The starting design is a 77-residue minibinder with three helices, and it has no reliably predicted position on its target, a DUF2267 domain-containing protein from Saccharothrix. All structures and outcomes here are computed rather than measured, with the effect of each change inferred from a modelled complex.

Target sequence: MAEHRELVEAIGRRGDLDTDTATAALTAVIATLAHGLPVPSRDRLAAALPASLEEAALVPGRPEHRPPDAVMIELAQRLDTGTERARHLVDAVLAGLDDTAPGIAELLRAALSDVPTHLG

Starting binder, the first baseline: MTPYERHLQAHRRSVIAQKRFGKNPEAMKELRALHKFLDQVHSVIEGIKDPKVEDEYLRKKVKAFNKAFDKVIKKYN

Predicted complex (target, then binder):
Amino acid sequence: MAEHRELVEAIGRRGDLDTDTATAALTAVIATLAHGLPVPSRDRLAAALPASLEEAALVPGRPEHRPPDAVMIELAQRLDTGTERARHLVDAVLAGLDDTAPGIAELLRAALSDVPTHLG
Amino acid sequence: MTPYERHLQAHRRSVIAQKRFGKNPEAMKELRALHKFLDQVHSVIEGIKDPKVEDEYLRKKVKAFNKAFDKVIKKYN
């Protein structure tokens, strides 16, 4: 509601995006990145999100580790755009979340880490 | 639903309940303990290689979770 709107507005400012684009990017980034997260991390992400975005974080299925370029391809497909634009949208989402919900940004960045298996 | 899907559903129910009852410290103490149980279940299944063994383990543990969880929800509803 107001929290969801605040997230979208921050993302739009950071990425110079209209509201519809920022809304779609936020949902797509959450759902795509959450799929790569361990289930306990999906739980922490959903707990930090507004109710309207909980279902995006609580994706079905087993965690899938994917290299960052495969994640970008999936995002580009979800958003019906190219991978360079998908990168811009991810950067805007993360920057906007740094402004409004830095704990969420931290969790999502963990899914983009290029060394996730080194730690576990 | 597969046993793994039931395990994911239990995680969803637990997260939603903690948000619903977040202002009640007594409820939160019990709900956090139940969520720790689910996290331990998840940690165990990461080490199980045989899908049949995983399914049996999950069936048992998720059933135990659901029973305890339903009692907590009823208590604080």

## Variant 1: His11Val

His11, in the binder's first helix, has no assignable partner when it gives way to the smaller, nonpolar valine. Here His11Val is predicted to lower binding. The placement remains uncertain, so contacts offer no explanation.

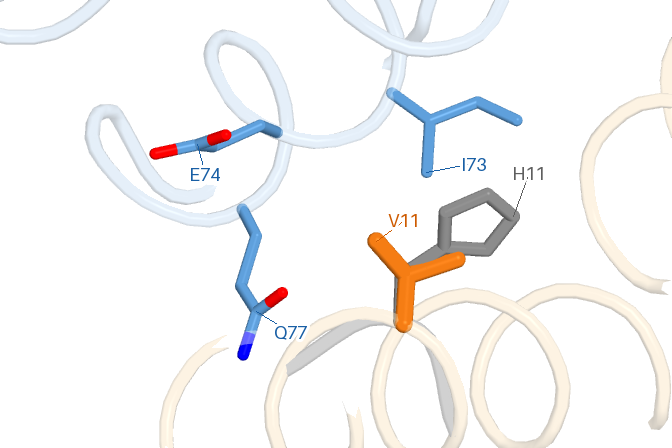
His11Val near target Ile73, Glu74 and Gln77, with the old binder laid onto the new pose (old side chain gray, new orange, target residues blue). Throughout, dashed lines are the polar contacts of just the one model drawn; the text goes by what most predictions agree on, which may be fewer bonds.

## Variant 2: Lys19Val

Further along that helix, binder Lys19 also lacks a defined partner. The Lys19Val substitution is predicted to reduce affinity. A long, charged side chain is gone, but the binder still has no settled pose to interpret.

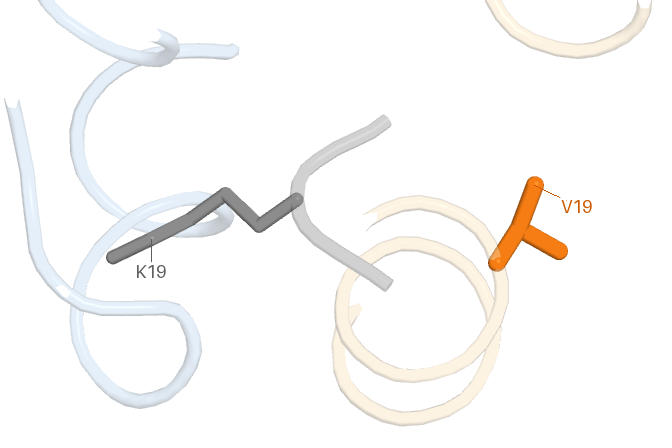
Lys19Val, with the old binder laid onto the new pose and no target residue close enough to draw.

## Variant 3: Tyr4Phe, Val15Ala and Lys19Val

These changes remove a hydroxyl, two methyl groups and a charge from first-helix positions without established contacts. With them in place, the binder is expected to bind worse. Its placement stays unresolved, and their contributions cannot be separated.

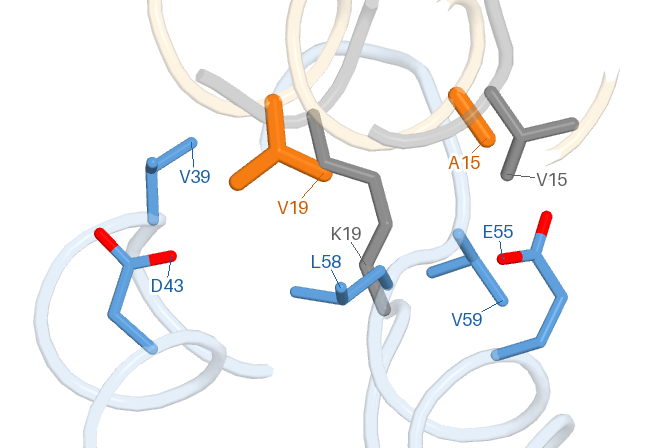
Lys19Val and Val15Ala near target Val39, Asp43, Glu55, Leu58 and Val59, with the old binder laid onto the new pose.

## Variant 4: Lys19Met

Methionine keeps much of the length of the still unplaced binder Lys19, without its charge. Here Lys19Met lowers predicted binding. No dependable pose emerges, although the results with valine and methionine together suggest that the amino group matters.

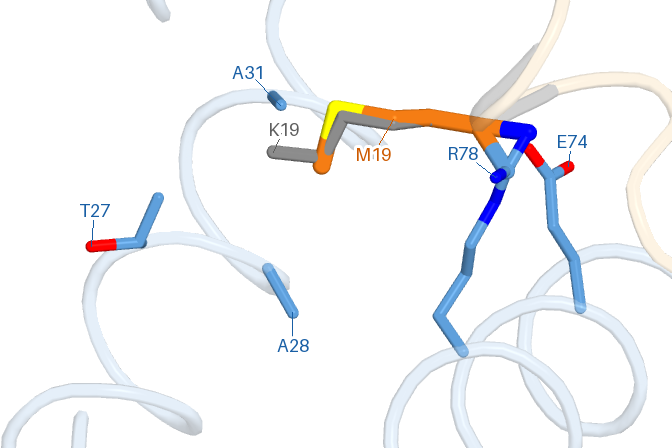
Lys19Met near target Thr27, Ala28, Ala31, Glu74 and Arg78, with the old binder laid onto the new pose.

## Variant 5: Arg6Gln, Lys49Pro and Glu56Lys

These binder positions lie in the first helix, a loop and the third helix, respectively, and none has a known partner. The triple substitution greatly enhances predicted affinity and becomes the baseline.

The binder now takes a definite pose, yet none of the new residues touches the target consistently. Proline may stiffen the loop, or the altered charges may favor the docked arrangement, but no single change can be credited.

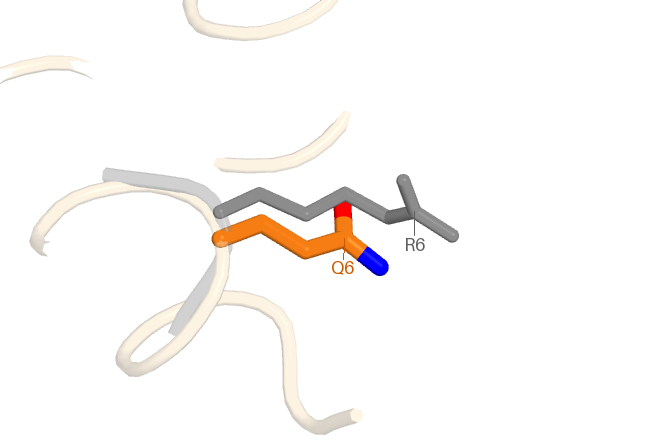
Arg6Gln, with no target residue close enough to draw.

## Variant 6: Val53Glu and Lys61Ser

Val53 and Lys61, in the binder's third helix, make no lasting contact with the target. With Val53Glu and Lys61Ser in place, the binder is expected to bind better, and both are carried forward. Neither new residue engages the target, and binder His42 loses its contact with target Val39, so the contacts leave the gain unexplained.

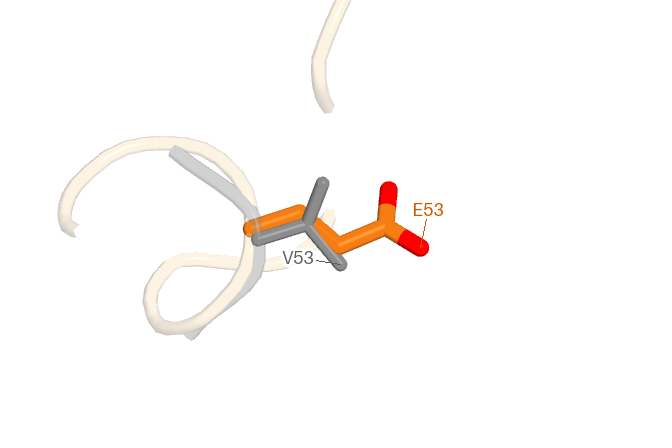
Val53Glu, with no target residue close enough to draw.

## Variant 7: His7Tyr

Binder His7, in the first helix, has no regular contact with the target. Here His7Tyr is predicted to raise binding, and it joins the baseline. Tyrosine just grazes target Val39, while binder Val15 loses contact with target Ala47. The longer side chain may help cover the edge of a nonpolar patch, though so light a touch is thin evidence.

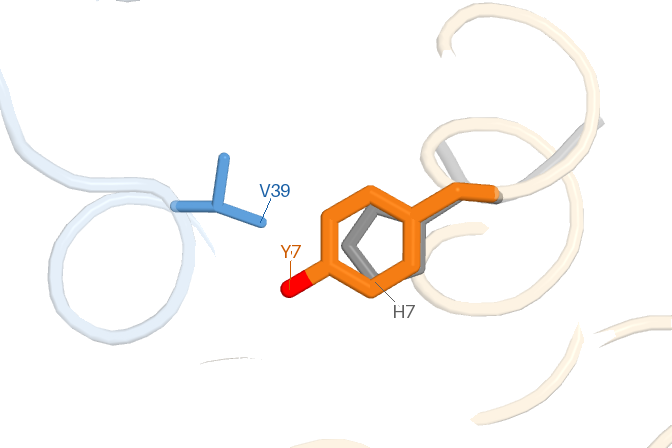
His7Tyr beside target Val39.

## Variant 8: Val15Lys

Binder Val15 rests against target Asp43 and Ala46. The Val15Lys substitution sharply reduces predicted affinity, and the pose becomes uncertain. Lysine could in principle pair with the aspartate, but this spot probably has room only for a compact side chain.

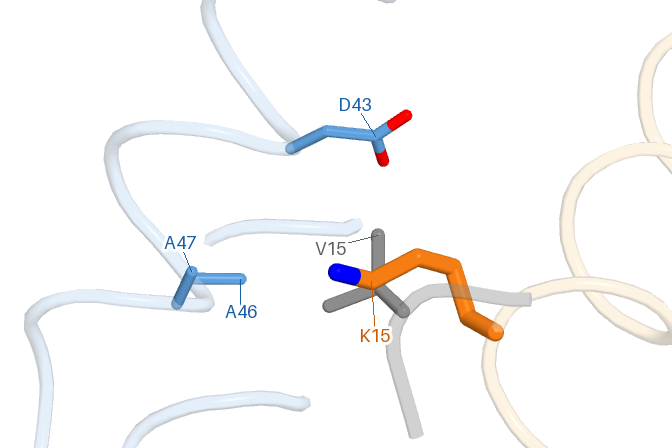
Val15Lys with target Asp43, Ala46 and Ala47.

## Variant 9: Glu54Ile

Glu54, in the binder's third helix, forms a salt bridge with Arg62 in a target loop. With Glu54Ile in place, the binder is expected to bind much worse, and it loses its defined position. Isoleucine cannot complement the arginine's charge, which suggests that this pairing helps hold the binder in place.

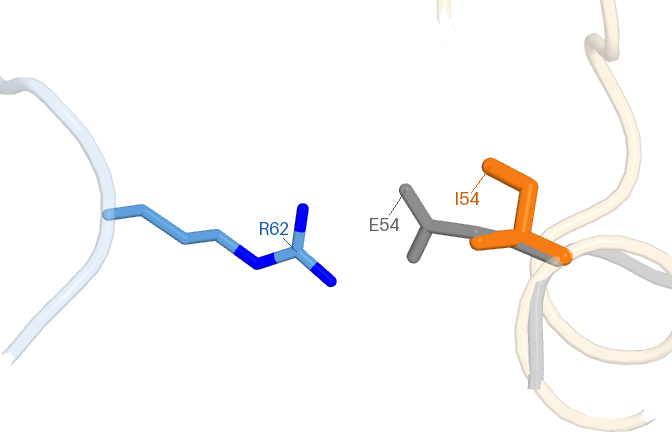
Glu54Ile near target Arg62, with the variant laid onto the earlier design's pose.

## Variant 10: Tyr4Leu, Arg12Glu and Glu54Gln

Binder Tyr4 lies against target Arg62, the salt-bridge partner of binder Glu54. Binder Arg12 pairs with target Glu55 and also leans on that residue and Leu58. Here the three changes lower predicted binding steeply, leaving no reliable pose.

Together they remove an aromatic ring and a negative charge from around Arg62 and put an acid opposite Glu55. Any of these could be responsible.

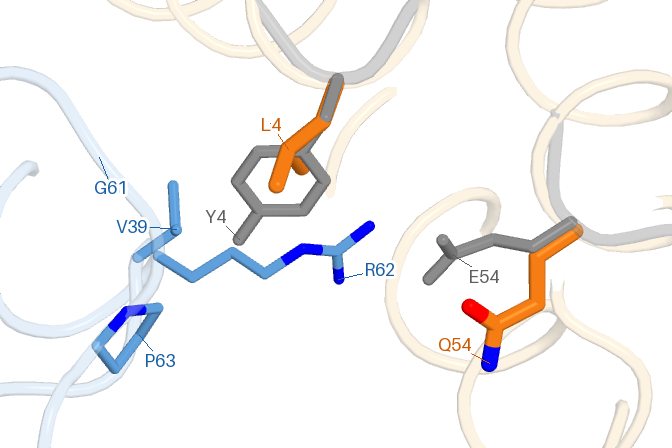
Tyr4Leu and Glu54Gln near target Val39, Gly61, Arg62 and Pro63, with the variant laid onto the earlier design's pose.

## Variant 11: Val15Phe

Phenylalanine offers a larger nonpolar group where binder Val15 meets target Asp43 and Ala46. The Val15Phe substitution is predicted to reduce affinity greatly, and the docking becomes unclear. Since both a charged and a nonpolar replacement fare badly, their shared bulk is the likely problem against this target helix.

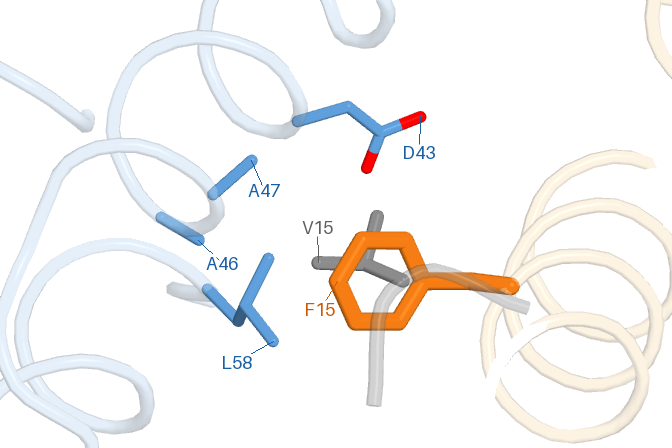
Val15Phe with target Asp43, Ala46, Ala47 and Leu58.

## Variant 12: His11Thr, Arg12Ser and His42Leu

Binder His11 sits against target Val39 and Asp43, hydrogen-bonding to the latter. Binder Arg12 engages target Glu55 and Leu58, while His42, in the binder's second helix, touches target Pro40. With these three replaced, the binder is expected to bind far worse, and no pose is dependable. Threonine and serine may be too short to reach the target's acids, although the leucine could also contribute.

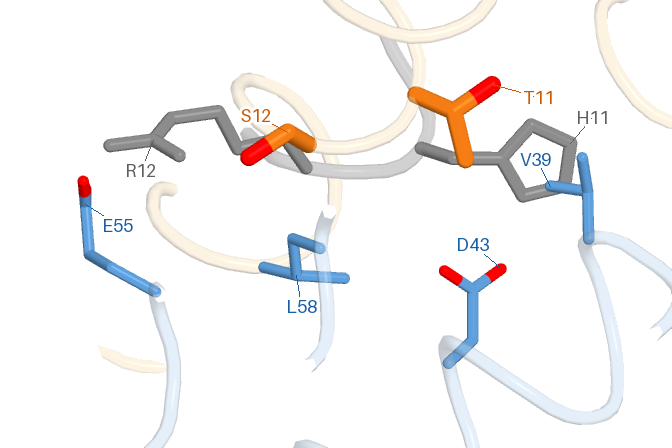
Arg12Ser and His11Thr with target Val39, Asp43, Glu55 and Leu58.

## Variant 13: Lys19Pro

In the baseline, binder Lys19 hydrogen-bonds to the backbone of target Ala46 and Leu49, lies along target Ala47 and Glu54, and forms a salt bridge with that glutamate. Here Lys19Pro lowers predicted binding drastically, and the binder's position is no longer clear.

Proline lacks the amino group that these polar contacts need and may also distort the helix. The missing group would fit the earlier valine and methionine results too, though those came before any settled pose.

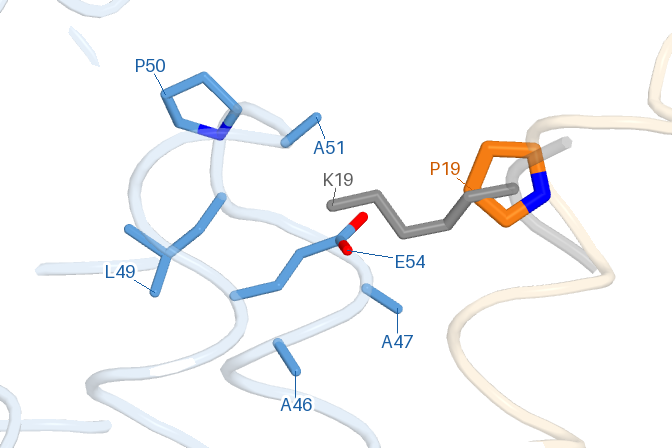
Lys19Pro near target Ala46, Ala47, Leu49, Pro50, Ala51 and Glu54, with the variant laid onto the earlier design's pose.

## Variant 14: Tyr7Phe

This change removes only the hydroxyl of binder Tyr7, the residue that brushes target Val39. The Tyr7Phe substitution reduces predicted affinity. Phenylalanine, like the original histidine, keeps no consistent contact, so tyrosine's extra reach may be what counts.

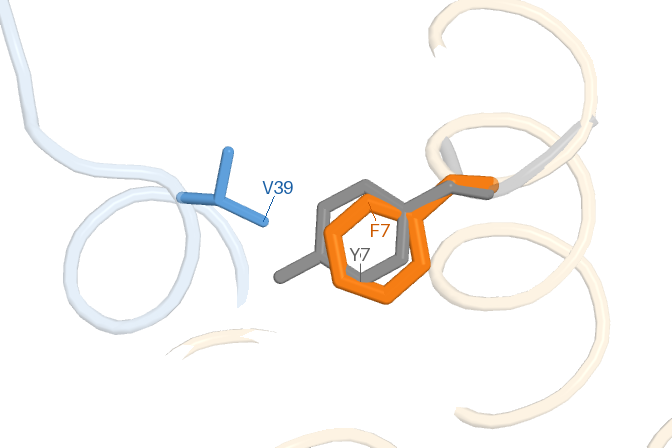
Tyr7Phe beside target Val39.

## Variant 15: His11Trp and Arg12Ile

Binder His11 meets target Val39 and Asp43, and its neighbor Arg12 meets target Glu55 and Leu58. With His11Trp and Arg12Ile in place, the binder is expected to bind much worse, and its pose is unresolved. Isoleucine cannot form the salt bridge, and tryptophan's broad, rigid ring may fit poorly beside Asp43. Either could account for the drop.

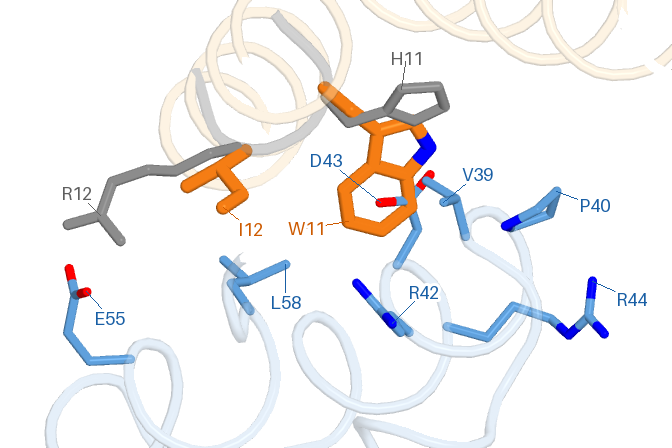
Arg12Ile and His11Trp near target Val39, Pro40, Arg42, Asp43, Arg44, Glu55 and Leu58, with the variant laid onto the earlier design's pose.

## Variant 16: His11Arg, Arg12Lys and His42Asn

Binder His11 and Arg12 face target Asp43 and Glu55, respectively, and binder His42 rests on target Pro40. Here the three changes keep predicted binding roughly steady, and the baseline is retained.

Binder Arg11 forms a salt bridge with Asp43 and still touches target Val39. Lys12 preserves the salt bridge to Glu55 and the contact with target Leu58, while Asn42 stays on Pro40. The set is probably tolerated because each newcomer does much the same job as its predecessor.

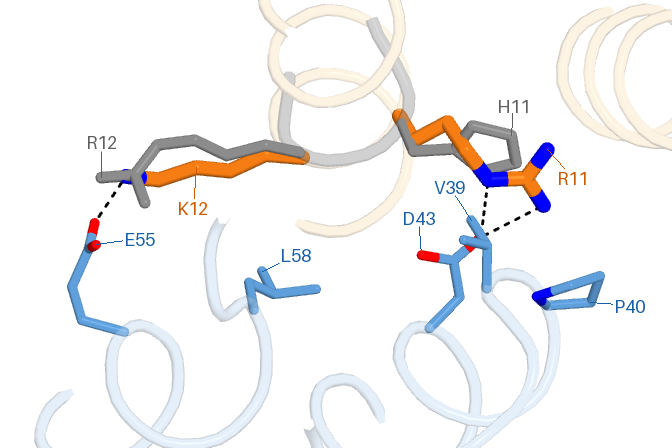
His11Arg and Arg12Lys with target Val39, Pro40, Asp43, Glu55 and Leu58.

## Variant 17: Glu54Asp

Aspartate keeps the charge with which binder Glu54 pairs with target Arg62, but is one methylene shorter. The Glu54Asp substitution is predicted to reduce affinity severely, and the placement becomes doubtful. Read alongside Glu54Ile, this suggests that both charge and reach matter, though aspartate's weaker preference for helices may play a part.

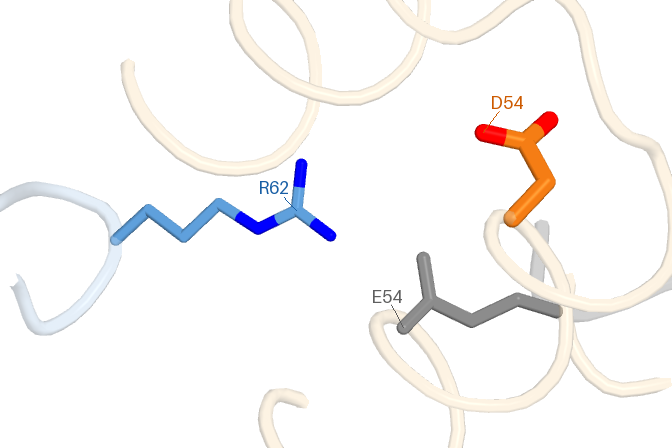
Glu54Asp with target Arg62.

## Variant 18: His11Leu

Leucine is a nonpolar replacement of similar size for binder His11, which touches target Val39 and hydrogen-bonds to target Asp43. With His11Leu in place, the binder is expected to bind far worse, and it has no secure pose. Since arginine was accepted here, albeit with other changes, the position appears to need a suitably placed hydrogen-bond donor for Asp43.

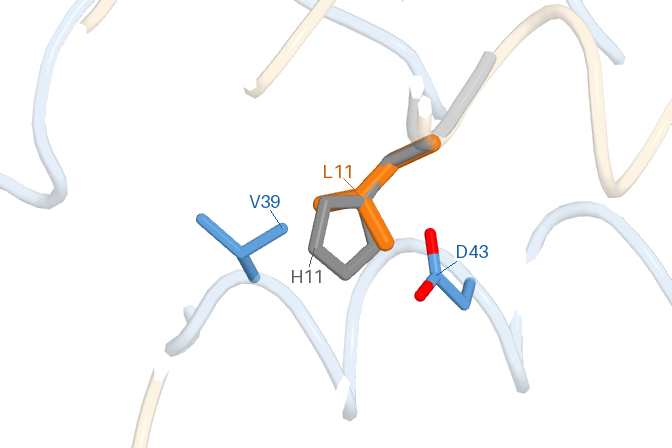
His11Leu near target Val39 and Asp43, with the variant laid onto the earlier design's pose.

## What the target asks of a binder

The best design is variant 7, which carries Arg6Gln, His7Tyr, Lys49Pro, Val53Glu, Glu56Lys and Lys61Ser. It has a well-defined modelled interface and is predicted to bind far better than the starting design.

Final sequence: MTPYEQYLQAHRRSVIAQKRFGKNPEAMKELRALHKFLDQVHSVIEGIPDPKEEDKYLRKSVKAFNKAFDKVIKKYN

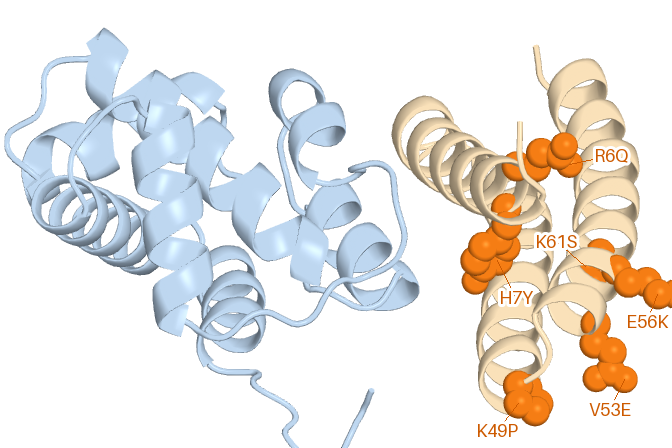
The whole final complex, with the target pale blue, the binder pale orange and the side chains that differ from the start as orange spheres.

The predictions favor a binder whose first helix pairs with the target's acids while covering the nonpolar surface between them. That means a donor such as histidine or arginine at binder position 11 for target Asp43, a long positive side chain at 12 for target Glu55, and lysine at 19 for target Glu54 and the nearby backbone. Compact valine suits position 15, and tyrosine is preferred at 7. In the third helix, binder position 54 calls for a full-length glutamate to meet target Arg62.

Binder Tyr4 on target Arg62, His42 on target Pro40, Leu8 against target Val39, Pro60 and Gly61, and His35 hydrogen-bonded to target Asp43 also line the interface, though none was changed alone. Binder Asp39 lies close to the like charge of target Asp43, an untested possible weakness.

The predictions disfavor bulk at binder position 15, a shorter or uncharged residue at 54, and nonpolar replacements at 11 or 19. They also favor keeping the changes outside the interface, which accompanied the largest gain even though their mechanism remains unclear.